Researcher: The nanobody covers a surface of strands and loops on an ATP-grasp domain-containing protein from Nitrosopumilus sp., where exposed hydrophobic side chains lie among charged ones.

Target: MITGSEEVILGIKRDPSFGPVLMFGLGGIYVEIFKDISFGVAPLSYKEARKMIEKTSAYRILKGSRGRAPRDIDKIVDSLIRLGQLAIDYPQIQELDINPLFVLDEGQGSIIGDARMLLKN

Starting nanobody: QVKLQESGGGLVQPGGSLRLSCASSVPVYSSFIMGWYRQAPGKQRELVAGILSNDDTRYADSVKGRFTISRDDAKNTVFLQMNSLTTEDTAVYYCNAKVAYRFSLESYWGQGTQVTVSS

Co-folded model of the target and the binder:
Amino acid sequence: MITGSEEVILGIKRDPSFGPVLMFGLGGIYVEIFKDISFGVAPLSYKEARKMIEKTSAYRILKGSRGRAPRDIDKIVDSLIRLGQLAIDYPQIQELDINPLFVLDEGQGSIIGDARMLLKN
Amino acid sequence: QVKLQESGGGLVQPGGSLRLSCASSVPVYSSFIMGWYRQAPGKQRELVAGILSNDDTRYADSVKGRFTISRDDAKNTVFLQMNSLTTEDTAVYYCNAKVAYRFSLESYWGQGTQVTVSS
């Protein structure tokens, strides 16, 4: 566990009809069935990736409130865009999950806690 | 368990219109993608139209400009308005919901409704 961070999940899934799908949500102890997961279809623009984050309750936590500093939301946006491009460039990636991604304070980036990738043979 | 029930199919003349409905046992706004697929005899099931939870839409090239997907969250219902129908639109039409769980994306299908375009 990294003190002074928030945990999120980023992921890649594939849909036969829609192609690469990016997933974003709260990670760690906040993950519940059907909760707080947003989706986007690659490729993602900056605006689309930011909208994915803003539509979750994670955004309220990440932007900071009641004296808490904001987390590095721009790093999450960049990571989603890059994962979207990765899924386009490498069709053999069936699934990819980063869980948790530790999101540090604004401007300080993020740390991958764990990552899993499933390749199509 | 998500249950989907299509309605609104039938026989229609070329150039005509139909509106398909898909009633869902769960709120449609909570599904990642709601979609309409079709399968003609001897062909593979193909995407016709999809609507994402952010209201972005996608259409098969063969139906662009003629078909419109929409949803009514209050009624837990997704619609497919089909205009300017041709005999090539004859198929069984299926509703599909893609629901995200923590580490999986699961598809649920309706039983289908027949659309026949014939003079």

Numbering is sequential along each chain. What holds them together?

Modeller: Binder Ile33, Leu47, Leu52 and Arg58 gather around target Phe18, while CDR3 reaches target Lys13, Asp15, Phe34 and Phe39. All structures and binding effects here are computed predictions, not laboratory measurements.

Researcher: Take G50R/Y101R in the binder. Gly50 in CDR2 grazes target Phe18; Tyr101 in CDR3 has no lasting contact.

Modeller: The pair is predicted to destabilize the complex severely, leaving no reliable placement. Arginine may not fit where glycine sits, though neither change is isolated.

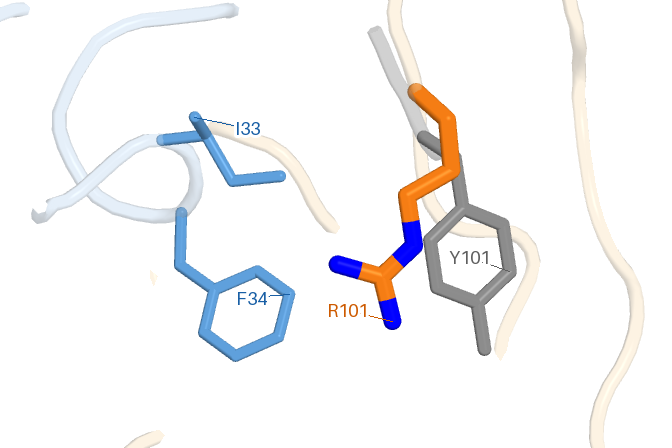
Y101R near target Ile33 and Phe34, with the old side chain gray, the new one orange and target residues blue. Each close-up shows one of several predicted models, with close polar atoms joined by dashes; the description keeps to bonds found in a majority of the models.

Researcher: What about G50W/V99L/R102W? Besides Gly50, this replaces CDR3's Val99, which rests on target Phe34, and Arg102, which has no steady partner.

Modeller: Computed binding falls sharply, again without a trustworthy pose. Crowding at position 50 is a shared suspect.

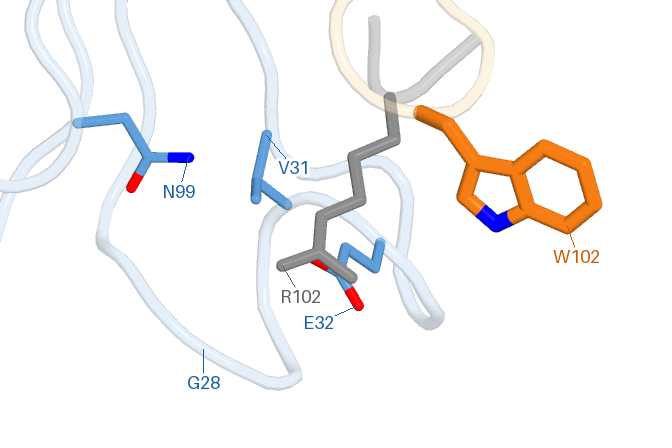
R102W beside target Gly28, Val31, Glu32 and Asn99.

Researcher: And S53T/F103L? Ser53 in CDR2 makes no stable contact; Phe103 in CDR3 hydrogen-bonds to target Lys13 through its backbone.

Modeller: This is predicted to bind better and becomes the baseline. Leu103 keeps that bond and reaches target Ile9, perhaps fitting the strand surface more closely than a rigid ring. Thr53 hydrogen-bonds with target Phe39 and Lys55, so either change could be responsible.

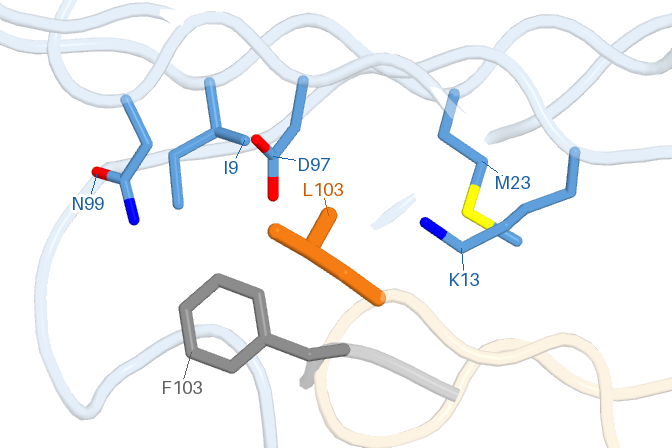
F103L among target Ile9, Lys13, Met23, Asp97 and Asn99.

Researcher: In F32I/R102G, CDR1's Phe32 starts against target Phe34, and Arg102 now has a salt bridge to target Glu32.

Modeller: The modelled interaction gets weaker, so the baseline stays. Ile32 only skims target Phe39, and Gly102 cannot form the bridge. Lost aromatic packing may matter, but the effects are entangled.

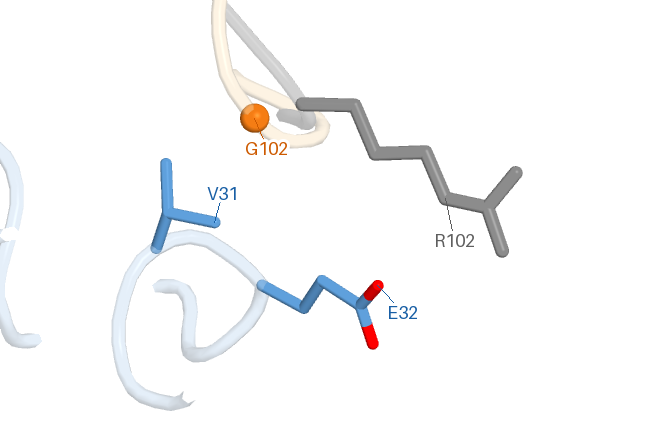
R102G near target Val31 and Glu32.

Researcher: How does S30E/S31T/A100F/L103V fare? In CDR1, Ser30's backbone bonds to target Lys55 and Ser31 brushes target Phe34 and Phe39. Ala100 meets target Ile37 and Phe39, and Leu103 meets target Ile9.

Modeller: It is predicted to bind much worse. Phe100 finds target Lys13 and Met23, but Glu30 loses the bond and Val103 no longer reaches target Ile9. Valine is probably too short there.

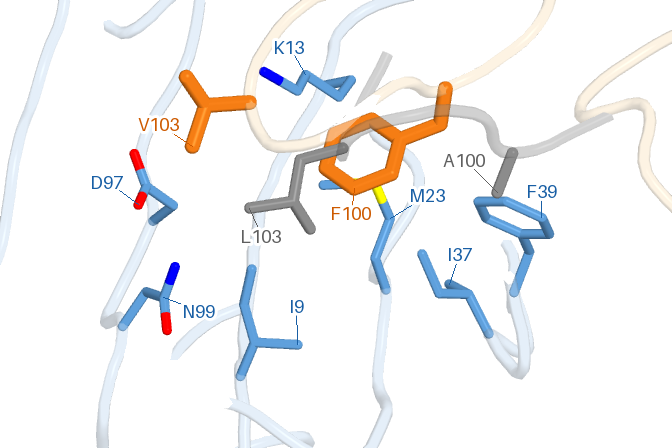
A100F/L103V with target Ile9, Lys13, Met23, Ile37 and Phe39.

Researcher: Consider S31I/T53W/K98D/L103W. Ser31 touches lightly, Thr53 and Leu103 hold their hydrogen bonds, and CDR3's Lys98 forms a salt bridge with target Asp15.

Modeller: Computed binding drops steeply, and no dependable pose emerges. Aspartate would face a like charge, and the tryptophans could overfill occupied sites.

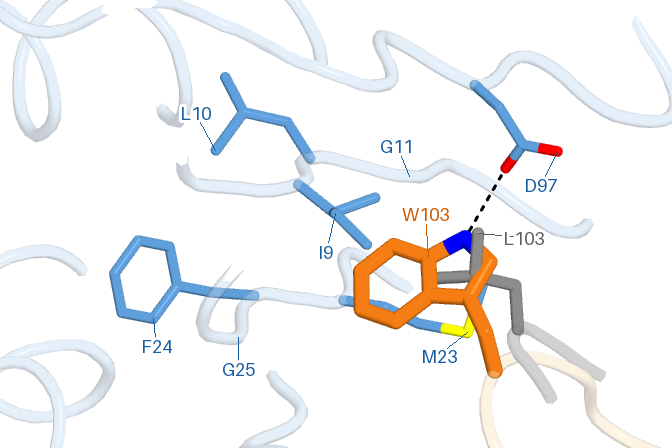
L103W by target Ile9, Leu10, Gly11, Met23 and Asp97.

Researcher: What of S31N/L52I/R102G? Ser31 skims target Phe34 and Phe39, Leu52 in CDR2 lies against target Phe18 and Val41, and Arg102 pairs with target Glu32.

Modeller: These changes are predicted to stabilize the complex greatly, and all carry forward. Asn31 contacts target Lys35, and Ile52 keeps leucine's partners. Elsewhere, binder Asp55 pairs with target Lys51, and binder Leu103 reaches target Leu10. Glycine may let CDR3 settle, but R102G also appeared in a weaker variant, so context seems to matter.

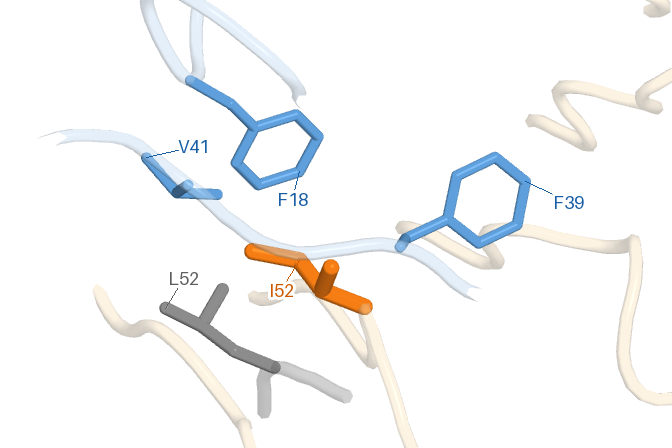
L52I beside target Phe18, Phe39 and Val41.

Researcher: K98N/G102Y replaces the lysine paired with target Asp15 and the glycine hovering near target Ile9, Met23, Phe34 and Ile37.

Modeller: Computed binding goes down. Tyr102 nestles against target Ile9, Gly27, Phe34 and Asn99, but Asn98 offers target Asp15 only a neutral hydrogen bond. Losing the charge pair may outweigh the added packing.

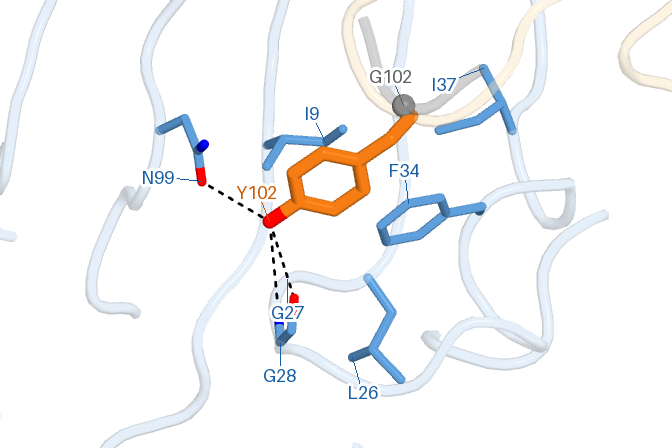
G102Y among target Ile9, Gly27, Gly28, Phe34 and Asn99.

Researcher: Then F32Y/I33V/I52V/L105S? Phe32 grazes target Phe39. Ile33 in CDR1 spans target Phe18 and Phe39, Ile52 spans target Phe18 and Val41, and CDR3's Leu105 covers target Lys13 and Phe39.

Modeller: The modelled interaction gets much weaker, and the binder shifts. Tyr32 gains target Val21, but Val33 releases target Phe39, Val52 releases target Phe18, and Ser105 hardly makes contact. Shrinking these hydrophobic side chains together probably leaves gaps.

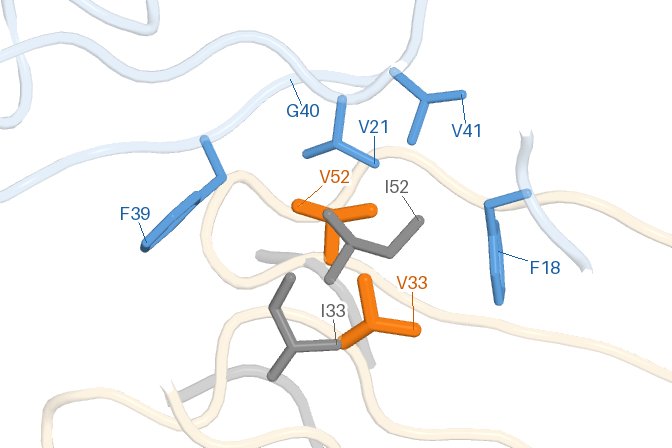
I52V/I33V with target Phe18, Val21, Phe39 and Val41.

Researcher: With V28L/Y29T/R58K, the CDR1 residues have no steady partners, while CDR2's Arg58 lies along target Phe18 and Val41.

Modeller: Predicted binding is about the same, and the baseline stands. Leu28 and Thr29 remain unengaged. Lys58 contacts target Ser17 and Phe18, its long chain apparently standing in for arginine's.

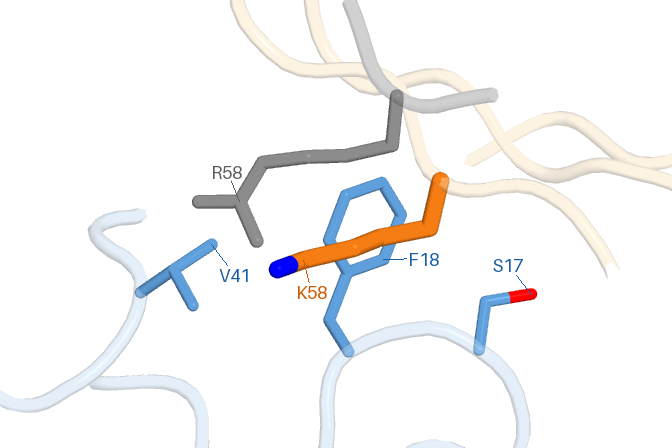
R58K near target Ser17, Phe18 and Val41.

Researcher: And S30G/I33T? Ser30 lightly touches target Asp36, Ile37 and Phe39; Ile33 sits against target Phe18 and Phe39.

Modeller: That is predicted to destabilize the complex strongly. Gly30 loses touch, and Thr33 hydrogen-bonds to target Asp15 but gives up target Phe39. A small polar residue seems poorly suited to joining those rings.

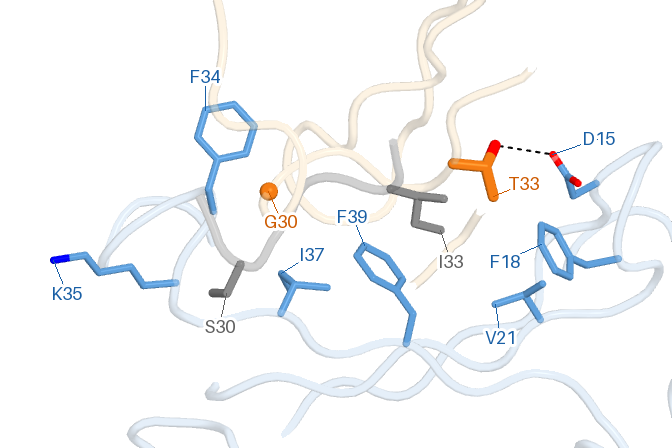
I33T/S30G with target Asp15, Phe18, Ile37 and Phe39.

Researcher: Take I33L/I52L/T53L/G102N. Both isoleucines contact target Phe18, Thr53 now just brushes target Phe39 and Lys55, and Gly102 skims the patch around target Phe34.

Modeller: This is predicted to bind far worse. Leu52 keeps its partners and Leu53 adds target Met52, but Leu33 misses target Phe39 and Asn102 finds nothing steady. Shape, as well as hydrophobicity, may count at position 33.

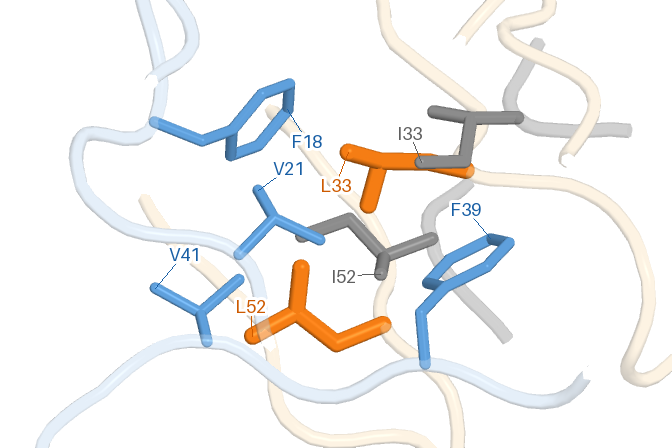
I33L/I52L beside target Phe18, Val21, Phe39 and Val41.

Researcher: What about G50I/D55Y/A100M? Gly50 borders target Phe18, CDR2's Asp55 pairs with target Lys51 and Lys55, and Ala100 rests on target Ile37 and Phe39.

Modeller: Computed binding plunges, with no credible arrangement. Tyrosine cannot keep the salt bridges, and both small residues grow, plausibly into spaces too tight for them.

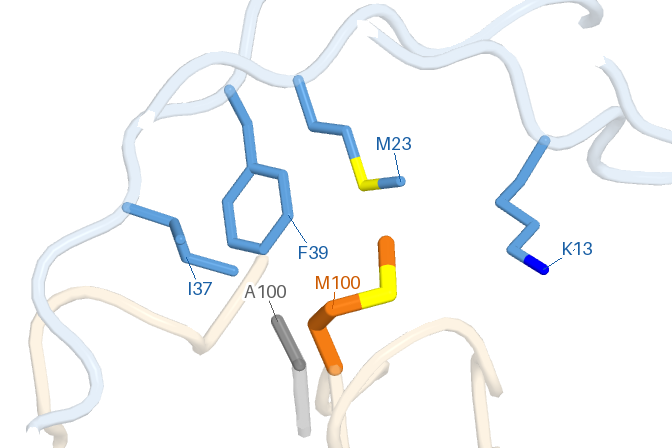
A100M among target Lys13, Met23, Ile37 and Phe39.

Researcher: In S30T/T53I/Y101K/S104E, Ser30 and Thr53 graze target Phe39, Tyr101 is unengaged, and CDR3's Ser104 brushes target Lys13 and Met23.

Modeller: The modelled interaction weakens greatly. Thr30 and Ile53 reach target Lys55, while Lys101 stays free. Glu104 pairs with target Lys13 but also nears target Glu95. That repulsion, and binder Leu103 leaving target Leu10 and Gly11, may outweigh the gains.

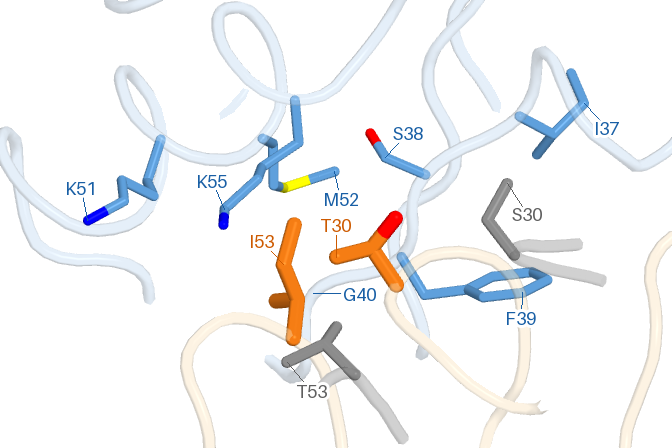
T53I/S30T with target Phe39, Lys51, Met52 and Lys55.

Researcher: How about N31E/D55S/G102Y/L103I? Asn31 contacts target Lys35, Asp55 has its salt bridges, Gly102 touches lightly, and Leu103 covers target Ile9, Leu10, Gly11 and Asp97.

Modeller: It is predicted to bind much worse. Glu31 leaves target Lys35, Ser55 loses the bridges, and Tyr102 meets target Val31. Ile103 retains only target Asp97, suggesting that branching near the backbone suits this site poorly.

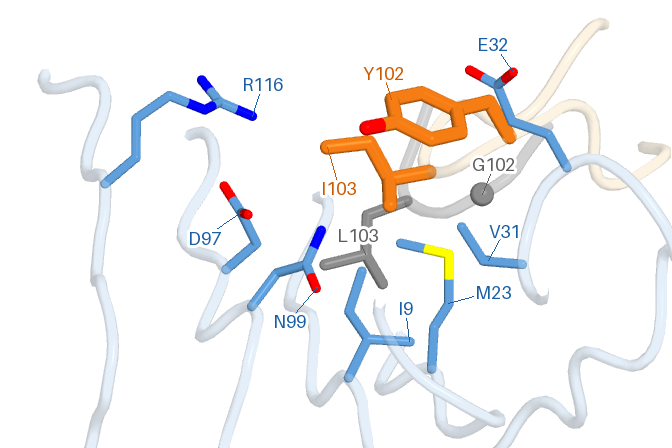
L103I/G102Y near target Ile9, Met23, Val31 and Asp97.

Researcher: And S30T/I52V? Ser30 skims the region around target Ile37, and Ile52 contacts target Phe18 and Val41.

Modeller: Computed binding goes down. Thr30 hydrogen-bonds to the backbone of target Lys35 and Ile37, while Val52 trades its partners for target Phe39. Binder Leu103 slips off target Leu10 and Gly11, so the cost may lie far from the changes.

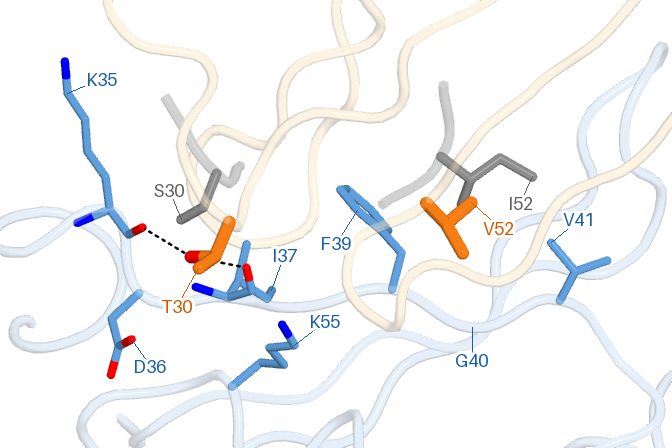
I52V/S30T with target Lys35, Ile37, Phe39 and Val41.

Researcher: Consider Y29G/S30N/R58H/L105I. Tyr29 is unengaged, Ser30 touches lightly, Arg58 meets target Phe18 and Val41, and Leu105 meets target Lys13 and Phe39.

Modeller: The modelled interaction gets stronger, making this the baseline. Gly29 stays free, and His58 keeps arginine's partners. Asn30 hydrogen-bonds to target Lys55's backbone, and Ile105 adds target Met23. These gains plausibly offset binder Ile52 leaving target Phe18 and Val41, and binder Asp55 leaving target Lys51.

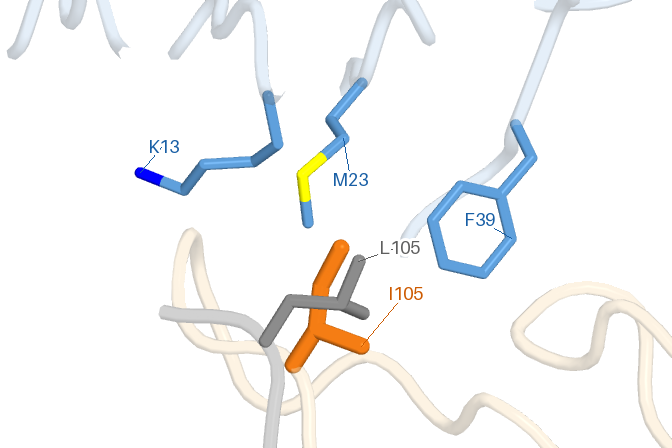
L105I among target Lys13, Met23 and Phe39.

Researcher: What does N54E/H58R/G102R/S107D do? Asn54 in CDR2 and Ser107 in CDR3 lack steady partners, His58 contacts target Phe18 and Val41, and Gly102 shares a backbone hydrogen bond with target Phe34.

Modeller: Computed binding is essentially unchanged, so the baseline holds. Glu54 pairs with target Lys55, Arg58 keeps the same partners, and Asp107 stays free. Arg102 retains the backbone bond and adds another hydrogen bond to target Gly28. The contacts don't explain why nothing is gained.

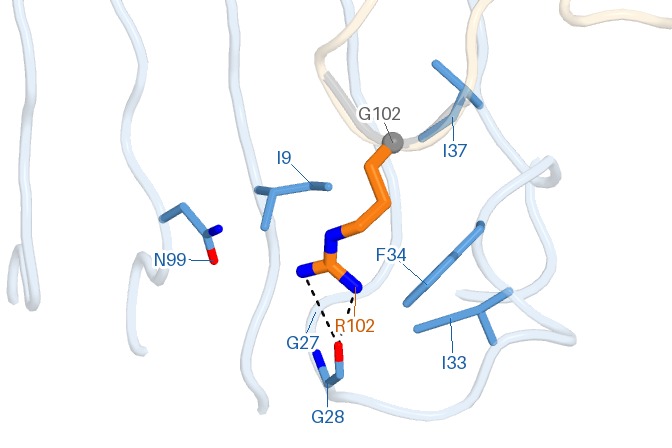
G102R near target Gly27, Gly28, Phe34 and Asn99.

Researcher: And N31W/S104M? Asn31 hydrogen-bonds to the backbone of target Lys35 and Ile37; Ser104 grazes target Met23.

Modeller: The pair is predicted to destabilize the complex badly. The binder moves, and neither new residue finds a steady partner. Tryptophan probably cannot reproduce asparagine's close polar fit, though methionine may contribute.

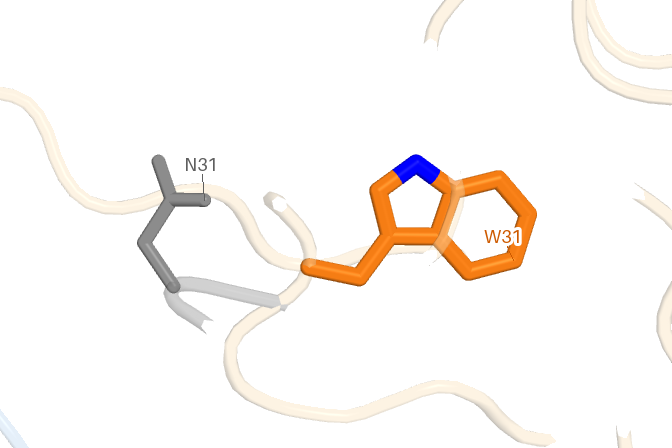
N31W, with the old binder laid onto the new pose and no target residue close enough to draw.

Researcher: Which design comes out best, and what does this target want?

Modeller: The best combines Y29G/S30N/S31N/L52I/S53T/R58H/R102G/F103L/L105I. It has a confidently modelled interface and is predicted to bind far better than the start.

Final nanobody: QVKLQESGGGLVQPGGSLRLSCASSVPVGNNFIMGWYRQAPGKQRELVAGIITNDDTHYADSVKGRFTISRDDAKNTVFLQMNSLTTEDTAVYYCNAKVAYGLSIESYWGQGTQVTVSS

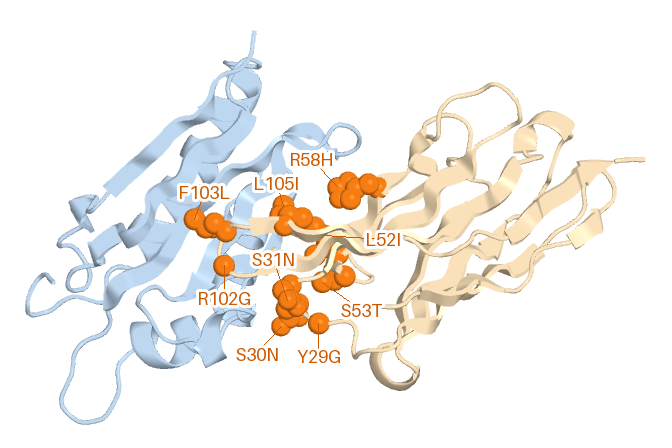
The whole final complex, with the target pale blue, the binder pale orange and side chains that differ from the start as orange spheres.

Modeller: The predictions favor closely fitted hydrophobic side chains: binder Ile33 between target Phe18 and Phe39, Ile52 beside target Phe39, Leu103 along target Ile9 to Gly11, and Ile105 against target Met23 and Phe39. Binder Leu47 and His58 help cover target Phe18, with arginine or lysine apparently tolerated at 58.

Around these, they favor binder Lys98 opposite target Asp15, asparagines at 30 and 31 to bond with the target backbone, and small residues at 50 and 100. Binder position 102 accommodates glycine or arginine, depending on context.

Because the changes come in groups, individual lessons remain inferences. Still, the predictions argue against enlarging binder Gly50, removing the charge at 98, shortening the side chains at 33, 52 or 105, replacing Leu103, or putting tryptophan at 31. A new contact is seldom enough when established packing is lost.